# Substitutions in a minibinder against an Azeevirinae minor tail protein

The target, the minor tail protein or possibly one domain of it: MGQIRTTKTVDTAYALADAELHGSTVTITIDGHAPETGTVSAHPTLPHGYWRFRPISGHRAPLSFHSSDVTEVIFE

The starting binder, 86 residues long: SEERRLRKRADELFEELEKEYGKRAAASFQTYFARVAAYLGSMAALNYYNELKEFSLELVKNNPRLRREIISFLKEVRRVLLAALQ

This is the structural model for those sequences.
Amino acid sequence: MGQIRTTKTVDTAYALADAELHGSTVTITIDGHAPETGTVSAHPTLPHGYWRFRPISGHRAPLSFHSSDVTEVIFE
Amino acid sequence: SEERRLRKRADELFEELEKEYGKRAAASFQTYFARVAAYLGSMAALNYYNELKEFSLELVKNNPRLRREIISFLKEVRRVLLAALQ
């Protein structure tokens, strides 16, 4: 029962920041993409709400996303 | 609590900013504030506060009403931030 789901942009920013702070593994759903599990951090070069998502699987490349493109964040 | 009050205020500003400047600008504002809130009590929060301040003042520079609201909000955030660092 440790899962927290968010579907609103205003709540997404808080969830992502909390996941970054604690190094939490999350499953995120980005608009147009299937759900994926991994970690999040501030985007190293893009400002203004951009994040880096690093899949838990070493076979998938990290991806960049904007917090406004996230429709769901589930904490493991 | 002070953090809960700031969060409520930030959410209200998010709605105003979304209406005036669109979803991406509002989400960026909220992301900067969410980091300040998450990192309260550490020096990282001060760095994120400076980013929040720079972003939001530039965003609203041509809207005197929102500029006044943003300045008031930033003062409250700074006060809470500095108290958390004591």
């Amino acid at each position: 029962m440790g899962q927290i789901r968010t579907t609103k942009t205003v709540d997404t920013a808080y969830a992502l920041a909390d996941a970054e702070l604690h190094g939490s593994t999350v499953t995120i759903t980005i608009d147009g993409h299937a759900p994926e599990t991994g970690t999040v951090s501030a985007h190293p070069t893009l400002p203004h709400g951009y994040w880096r998502f690093r899949p838990i699987s070493g076979h998938r490349a990290p991806l960049s996303f904007h917090s406004s493109d996230v429709t769901e964040v589930i904490f493991e | 609590s002070e953090e809960r009050r700031l969060r409520k205020r930030a959410d209200e500003l998010f709605e105003e900013l979304e209406k005036e400047y669109g979803k991406r600008a509002a989400a960026s504002f909220q992301t900067y504030f969410a980091r300040v809130a998450a990192y309260l009590g550490s020096m990282a929060a001060l760095n994120y506060y400076n980013e929040l301040k720079e972003f939001s003042l530039e965003l609203v520079k041509n809207n005197p009403r929102l500029r006044r609201e943003i300045i008031s909000f930033l003062k409250e955030v700074r006060r809470v931030l500095l108290a958390a660092l004591q």

The site on the target combined a helical stretch from T9 to L21, a loop carrying H48 and G49, neighbouring strand residues, and a short helix from S67 to D69. Binder helix 2 lay across it, flanked by helix 1 near target V10 and Y14 and by helix 3 near target H48. All structures were computed, and every verdict on binding is a prediction from the modelled interface, not a measurement.

Each mutant was made from the baseline, the best design up to that point, and compared with it.

## A34G

Binder A34, in helix 2, rested against target A13 and Y14. Glycine was predicted to weaken binding greatly. The mutant could not be placed reliably on the target, but removing the methyl group probably cost both close packing and helix stability.

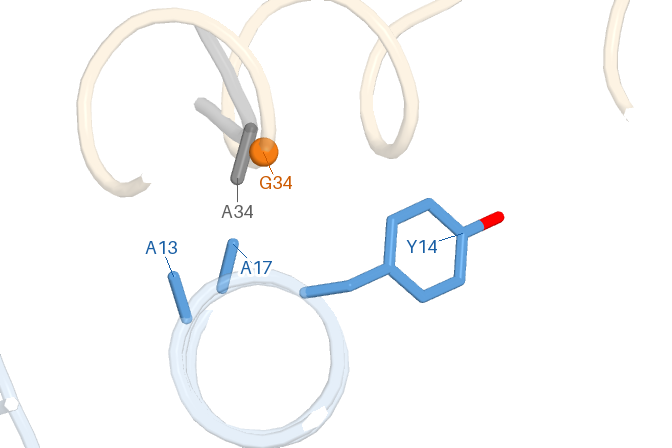
A34G beside target A13, Y14 and A17, with the old side chain in gray, the new residue in orange and the target in blue. Each close-up shows one of several predicted models, with close polar atoms joined by dashes; a bond that most other predictions lack is treated as absent in the text.

## S28F

In helix 2, binder S28 lay against target H48 and hydrogen-bonded to its backbone and to target H66. The phenylalanine mutant underperformed badly in silico and gave no trustworthy complex. A large ring, unable to make those bonds, may not fit so close to the loop.

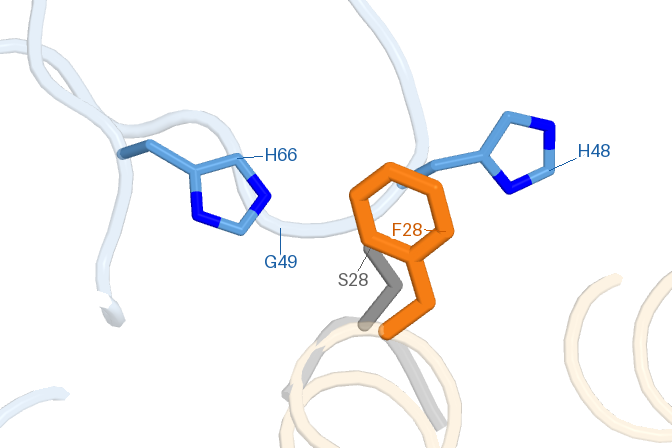
S28F with target H48, G49 and H66.

## A27E

The preceding binder residue, A27, touched target S68. Glutamate was expected to reduce affinity sharply. The modelled arrangement was uncertain, though a long, charged side chain plausibly crowded a space suited to a methyl group.

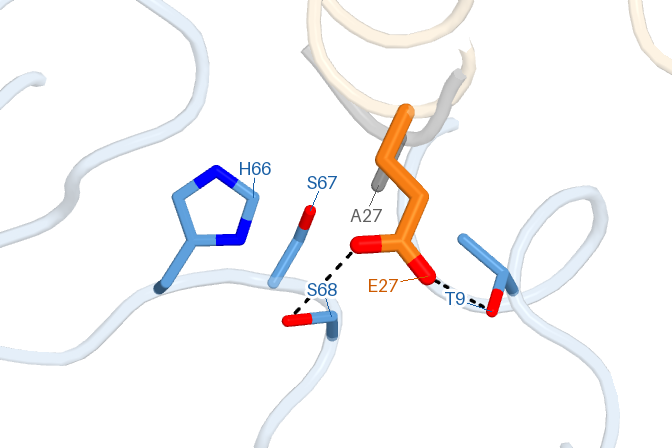
A27E near target T9, H66, S67 and S68.

## Y39V

Late in helix 2, binder Y39 hydrogen-bonded to target E20 and leaned on L21. Valine was predicted to weaken binding. Its contacts could not be assigned with confidence, but it lacks both the reach and the hydroxyl of tyrosine.

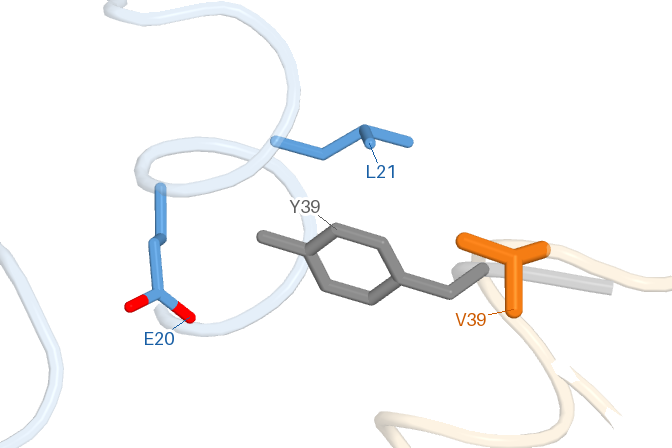
Y39V with target E20 and L21.

## T31M

Binder T31, midway along helix 2, nestled against target G49 and W51 and hydrogen-bonded to S67. Methionine underperformed in silico. It kept the packing and also reached target A13 and L16, but lost the hydrogen bond, which the extra nonpolar contact apparently did not repay.

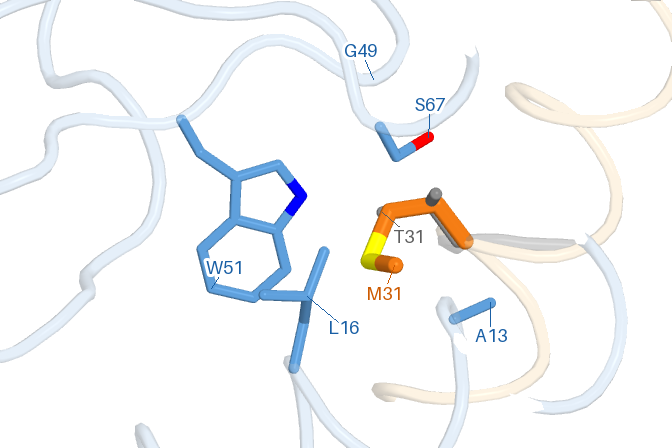
T31M among target A13, L16, G49, W51 and S67.

## Y32F

Binder Y32, in helix 2, lay against target H48 and hydrogen-bonded to its backbone. Phenylalanine left predicted affinity about the same. The ring contact survived, while the bond disappeared, as did the contact of binder D11 with target V10. The hydroxyl therefore seemed to contribute little, and the baseline kept its tyrosine.

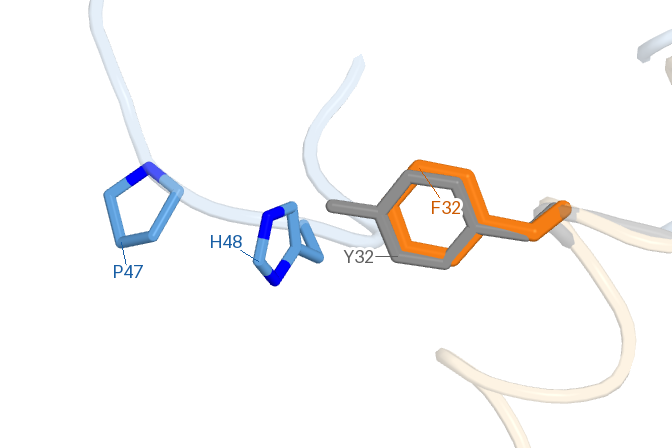
Y32F beside target P47 and H48.

## F55Y

From helix 3, binder F55 also touched target H48. Tyrosine was expected to enhance affinity, and this mutant became the baseline. Y55 kept that packing, while binder D11 lost contact with target V10 and binder Y39 lost its bond to target E20. These contacts did not explain the gain.

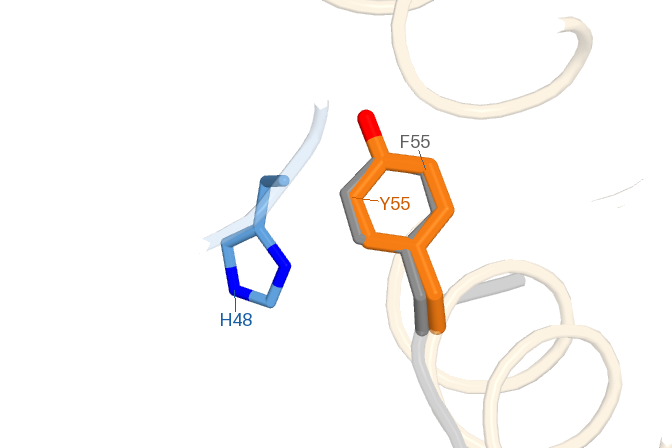
F55Y with target H48.

## S28L

Leucine replaced binder S28, the hydrogen-bond partner of target H66 and the H48 backbone. This substitution was predicted to weaken binding severely, and no dependable complex emerged. As with phenylalanine, the likely problem was nonpolar bulk in a tight, polar spot.

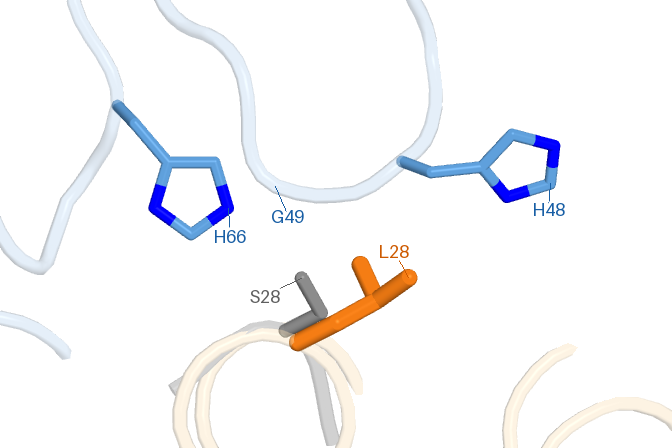
S28L with target H48, G49 and H66.

## T31I

Binder T31, which bonded to target S67 and touched G49 and W51, was changed to isoleucine. The mutant underperformed by a wide margin in silico, and its placement was uncertain. Isoleucine branches like threonine but, like methionine, is larger and has no hydroxyl, suggesting that small size and polarity mattered here.

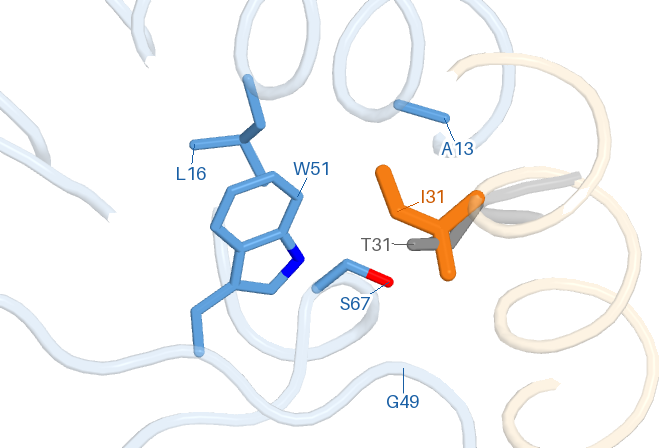
T31I among target A13, L16, G49, W51 and S67.

## Y32D

In the F55Y baseline, binder Y32 touched target H48 and hydrogen-bonded to its backbone and side chain. Aspartate was predicted to strengthen binding greatly and was carried forward. D32 kept only the side-chain bond, and binder D11 regained contact with target V10. Since phenylalanine had changed little, the benefit probably came from the carboxylate, a good partner for a histidine that donates a hydrogen bond or carries positive charge.

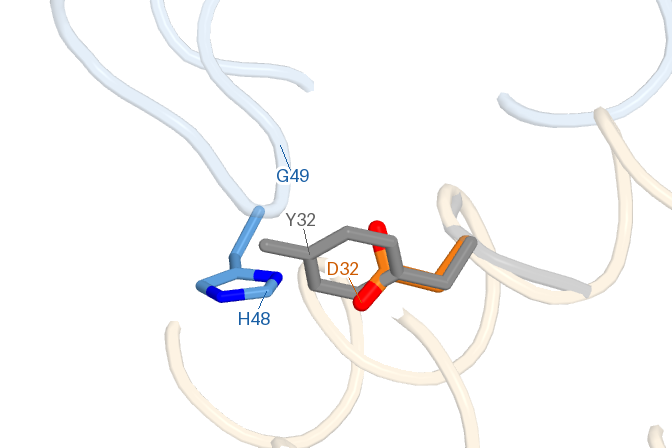
Y32D beside target H48 and G49.

## A34W

Tryptophan took the place of binder A34, which sat against target A13 and Y14. It was expected to reduce affinity steeply. W34 touched the same residues, but binder R7 and D11 lost their contacts with target Y14, and binder D11 also left target V10. The ring may have pushed helix 1 away. Together with glycine, this pointed to an alanine-sized space.

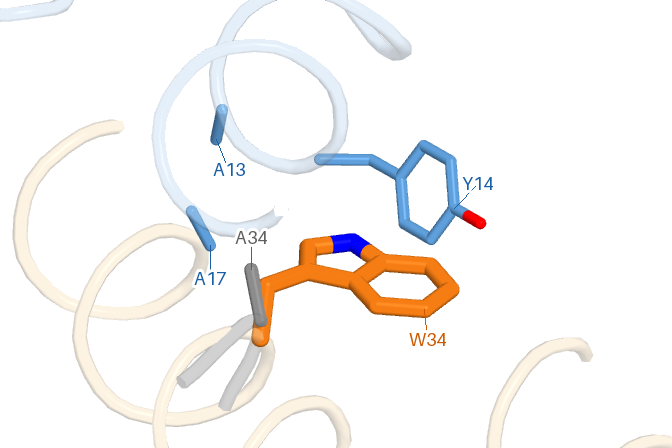
A34W with target A13, Y14 and A17.

## Y55Q

Binder Y55 held its ring against target H48. Glutamine underperformed heavily in silico. It still touched H48 and even added a hydrogen bond there, while binder K23 lost its bond to target T9. An aromatic face beside the histidine was apparently worth more than the new polar contact.

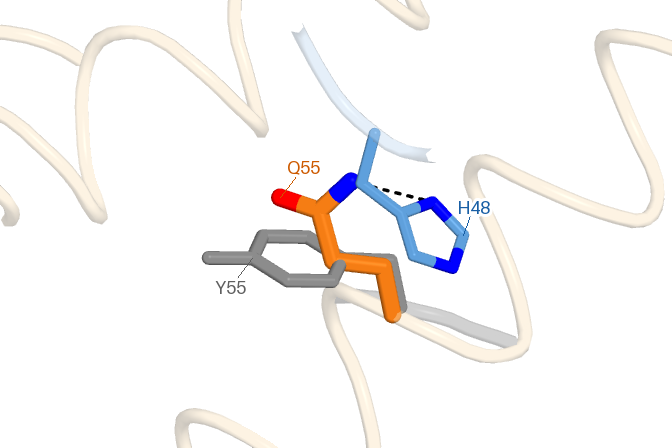
Y55Q with target H48.

## A44R

Binder A44, in helix 3, had no lasting contact with the target. The arginine mutant outperformed the baseline in silico and replaced it. R44 formed a salt bridge with target E20, taking over from binder R35, which now hydrogen-bonded to the backbone of target Y50. Binder R7 also gained a salt bridge with target D11. The gain may reflect this wider polar network.

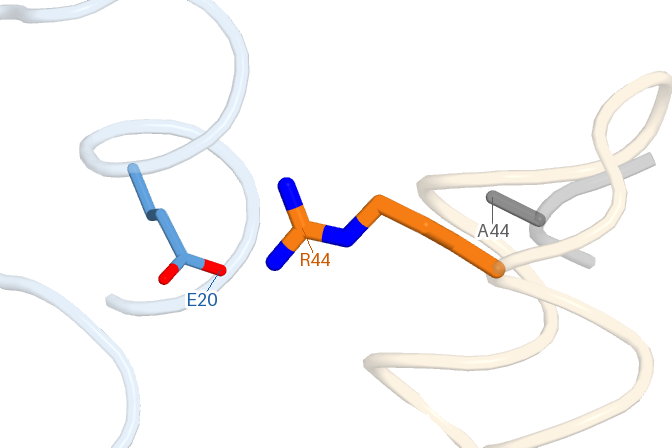
A44R with target E20.

## D32P

Binder D32, hydrogen-bonded to target H48, was changed to proline. Binding was predicted to weaken markedly. P32 made no persistent target contact. Binder R35 returned from target Y50 to E20, binder R44 lost its salt bridge, and binder E51 bonded to the target H48 backbone. Besides removing the carboxylate, proline probably distorted helix 2, since it has no backbone amide hydrogen.

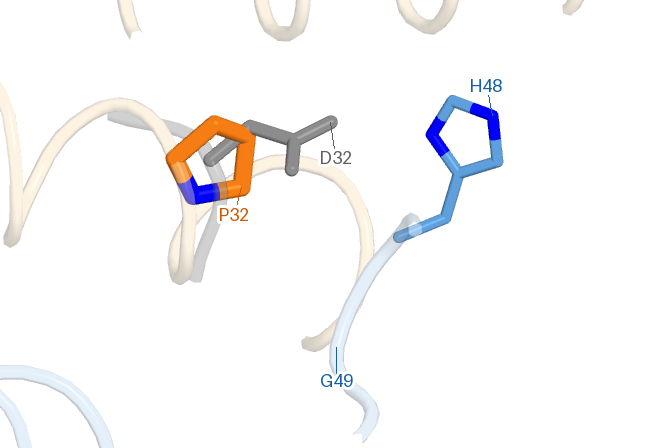
D32P beside target H48 and G49.

## Q30E

In helix 2, binder Q30 touched target V10 and Y14 and hydrogen-bonded to the latter. Glutamate performed about as well in silico and was not adopted. It preserved those contacts, though binder D11 lost its bond to target Y14. Shape seemed to matter more here than charge.

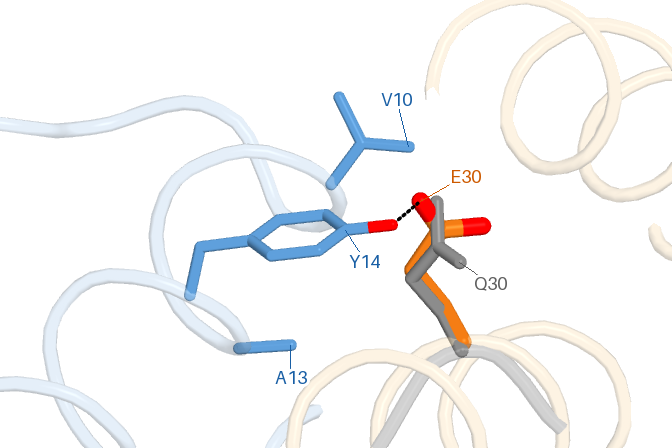
Q30E near target V10, A13 and Y14.

## F14Y

Binder F14, in helix 1, rested on target T9 and V10. Tyrosine made no clear difference to predicted binding, so the baseline stood. The new ring only grazed those residues, hinting that this packing contributed little.

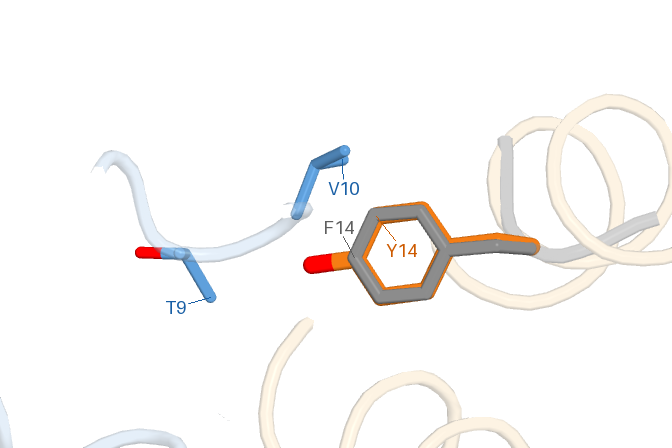
Binder F14Y with target T9 and V10.

## D11N

Also in helix 1, binder D11 touched target V10 and hydrogen-bonded to target Y14. Asparagine was expected to leave affinity essentially unchanged and was not kept. N11 made the same contacts, so the charge appeared unnecessary. Elsewhere, binder R7 lost its salt bridge with target D11, and binder Q30 lost contact with target V10.

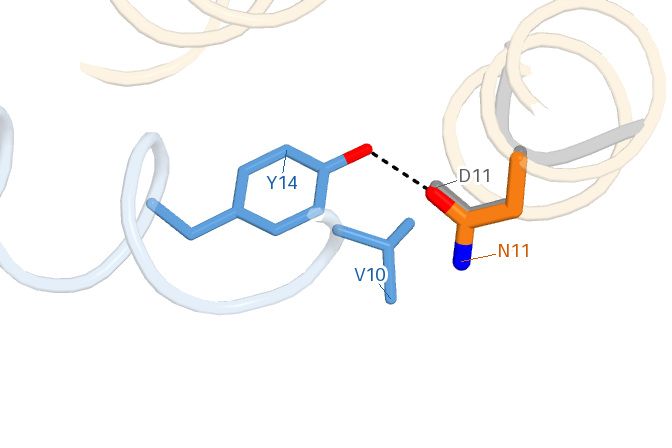
Binder D11N with target V10 and Y14.

## F14V

Valine replaced the binder F14 ring that lay on target T9 and V10. The mutant roughly matched the baseline in silico and did not displace it. V14 had no consistent target contact, again suggesting that this edge of the interface was dispensable.

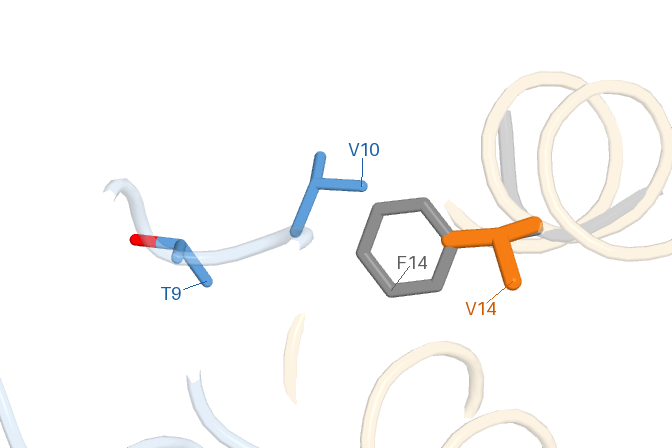
Binder F14V with target T9 and V10.

## The final design and what the target wants

The best design carried Y32D+A44R+F55Y and was predicted to bind far more strongly than the start.

Its sequence: SEERRLRKRADELFEELEKEYGKRAAASFQTDFARVAAYLGSMRALNYYNELKEYSLELVKNNPRLRREIISFLKEVRRVLLAALQ

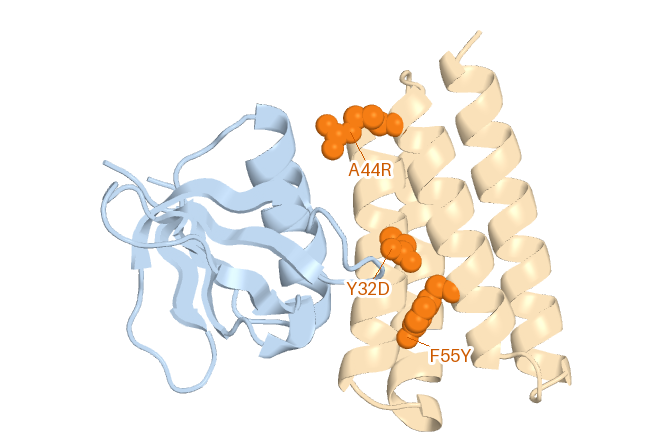
The final complex, with the target in pale blue, the binder in pale orange and the Y32D+A44R+F55Y side chains as orange spheres.

The predictions favored a closely fitting helix 2 with small side chains at its centre: alanine at binder positions 27 and 34, serine at 28 to bond with target H48 and H66, and threonine at 31 to bond with target S67. Around target H48, they favored aspartate at binder position 32 and an aromatic ring at 55, preferably tyrosine. Near target E20, they preferred the long reach of binder Y39 and R44.

Binder positions 11 and 30 tolerated swaps between acid and amide that preserved their own bond to target Y14, and binder position 14 accepted either tyrosine or valine. The changes to avoid, by these predictions, were added bulk at binder positions 27, 28, 31 and 34, glycine or proline in the contact helix, and loss of the ring at 39 or 55. A new contact alone was a poor guide, since T31M and Y55Q both made new contacts and still underperformed in silico.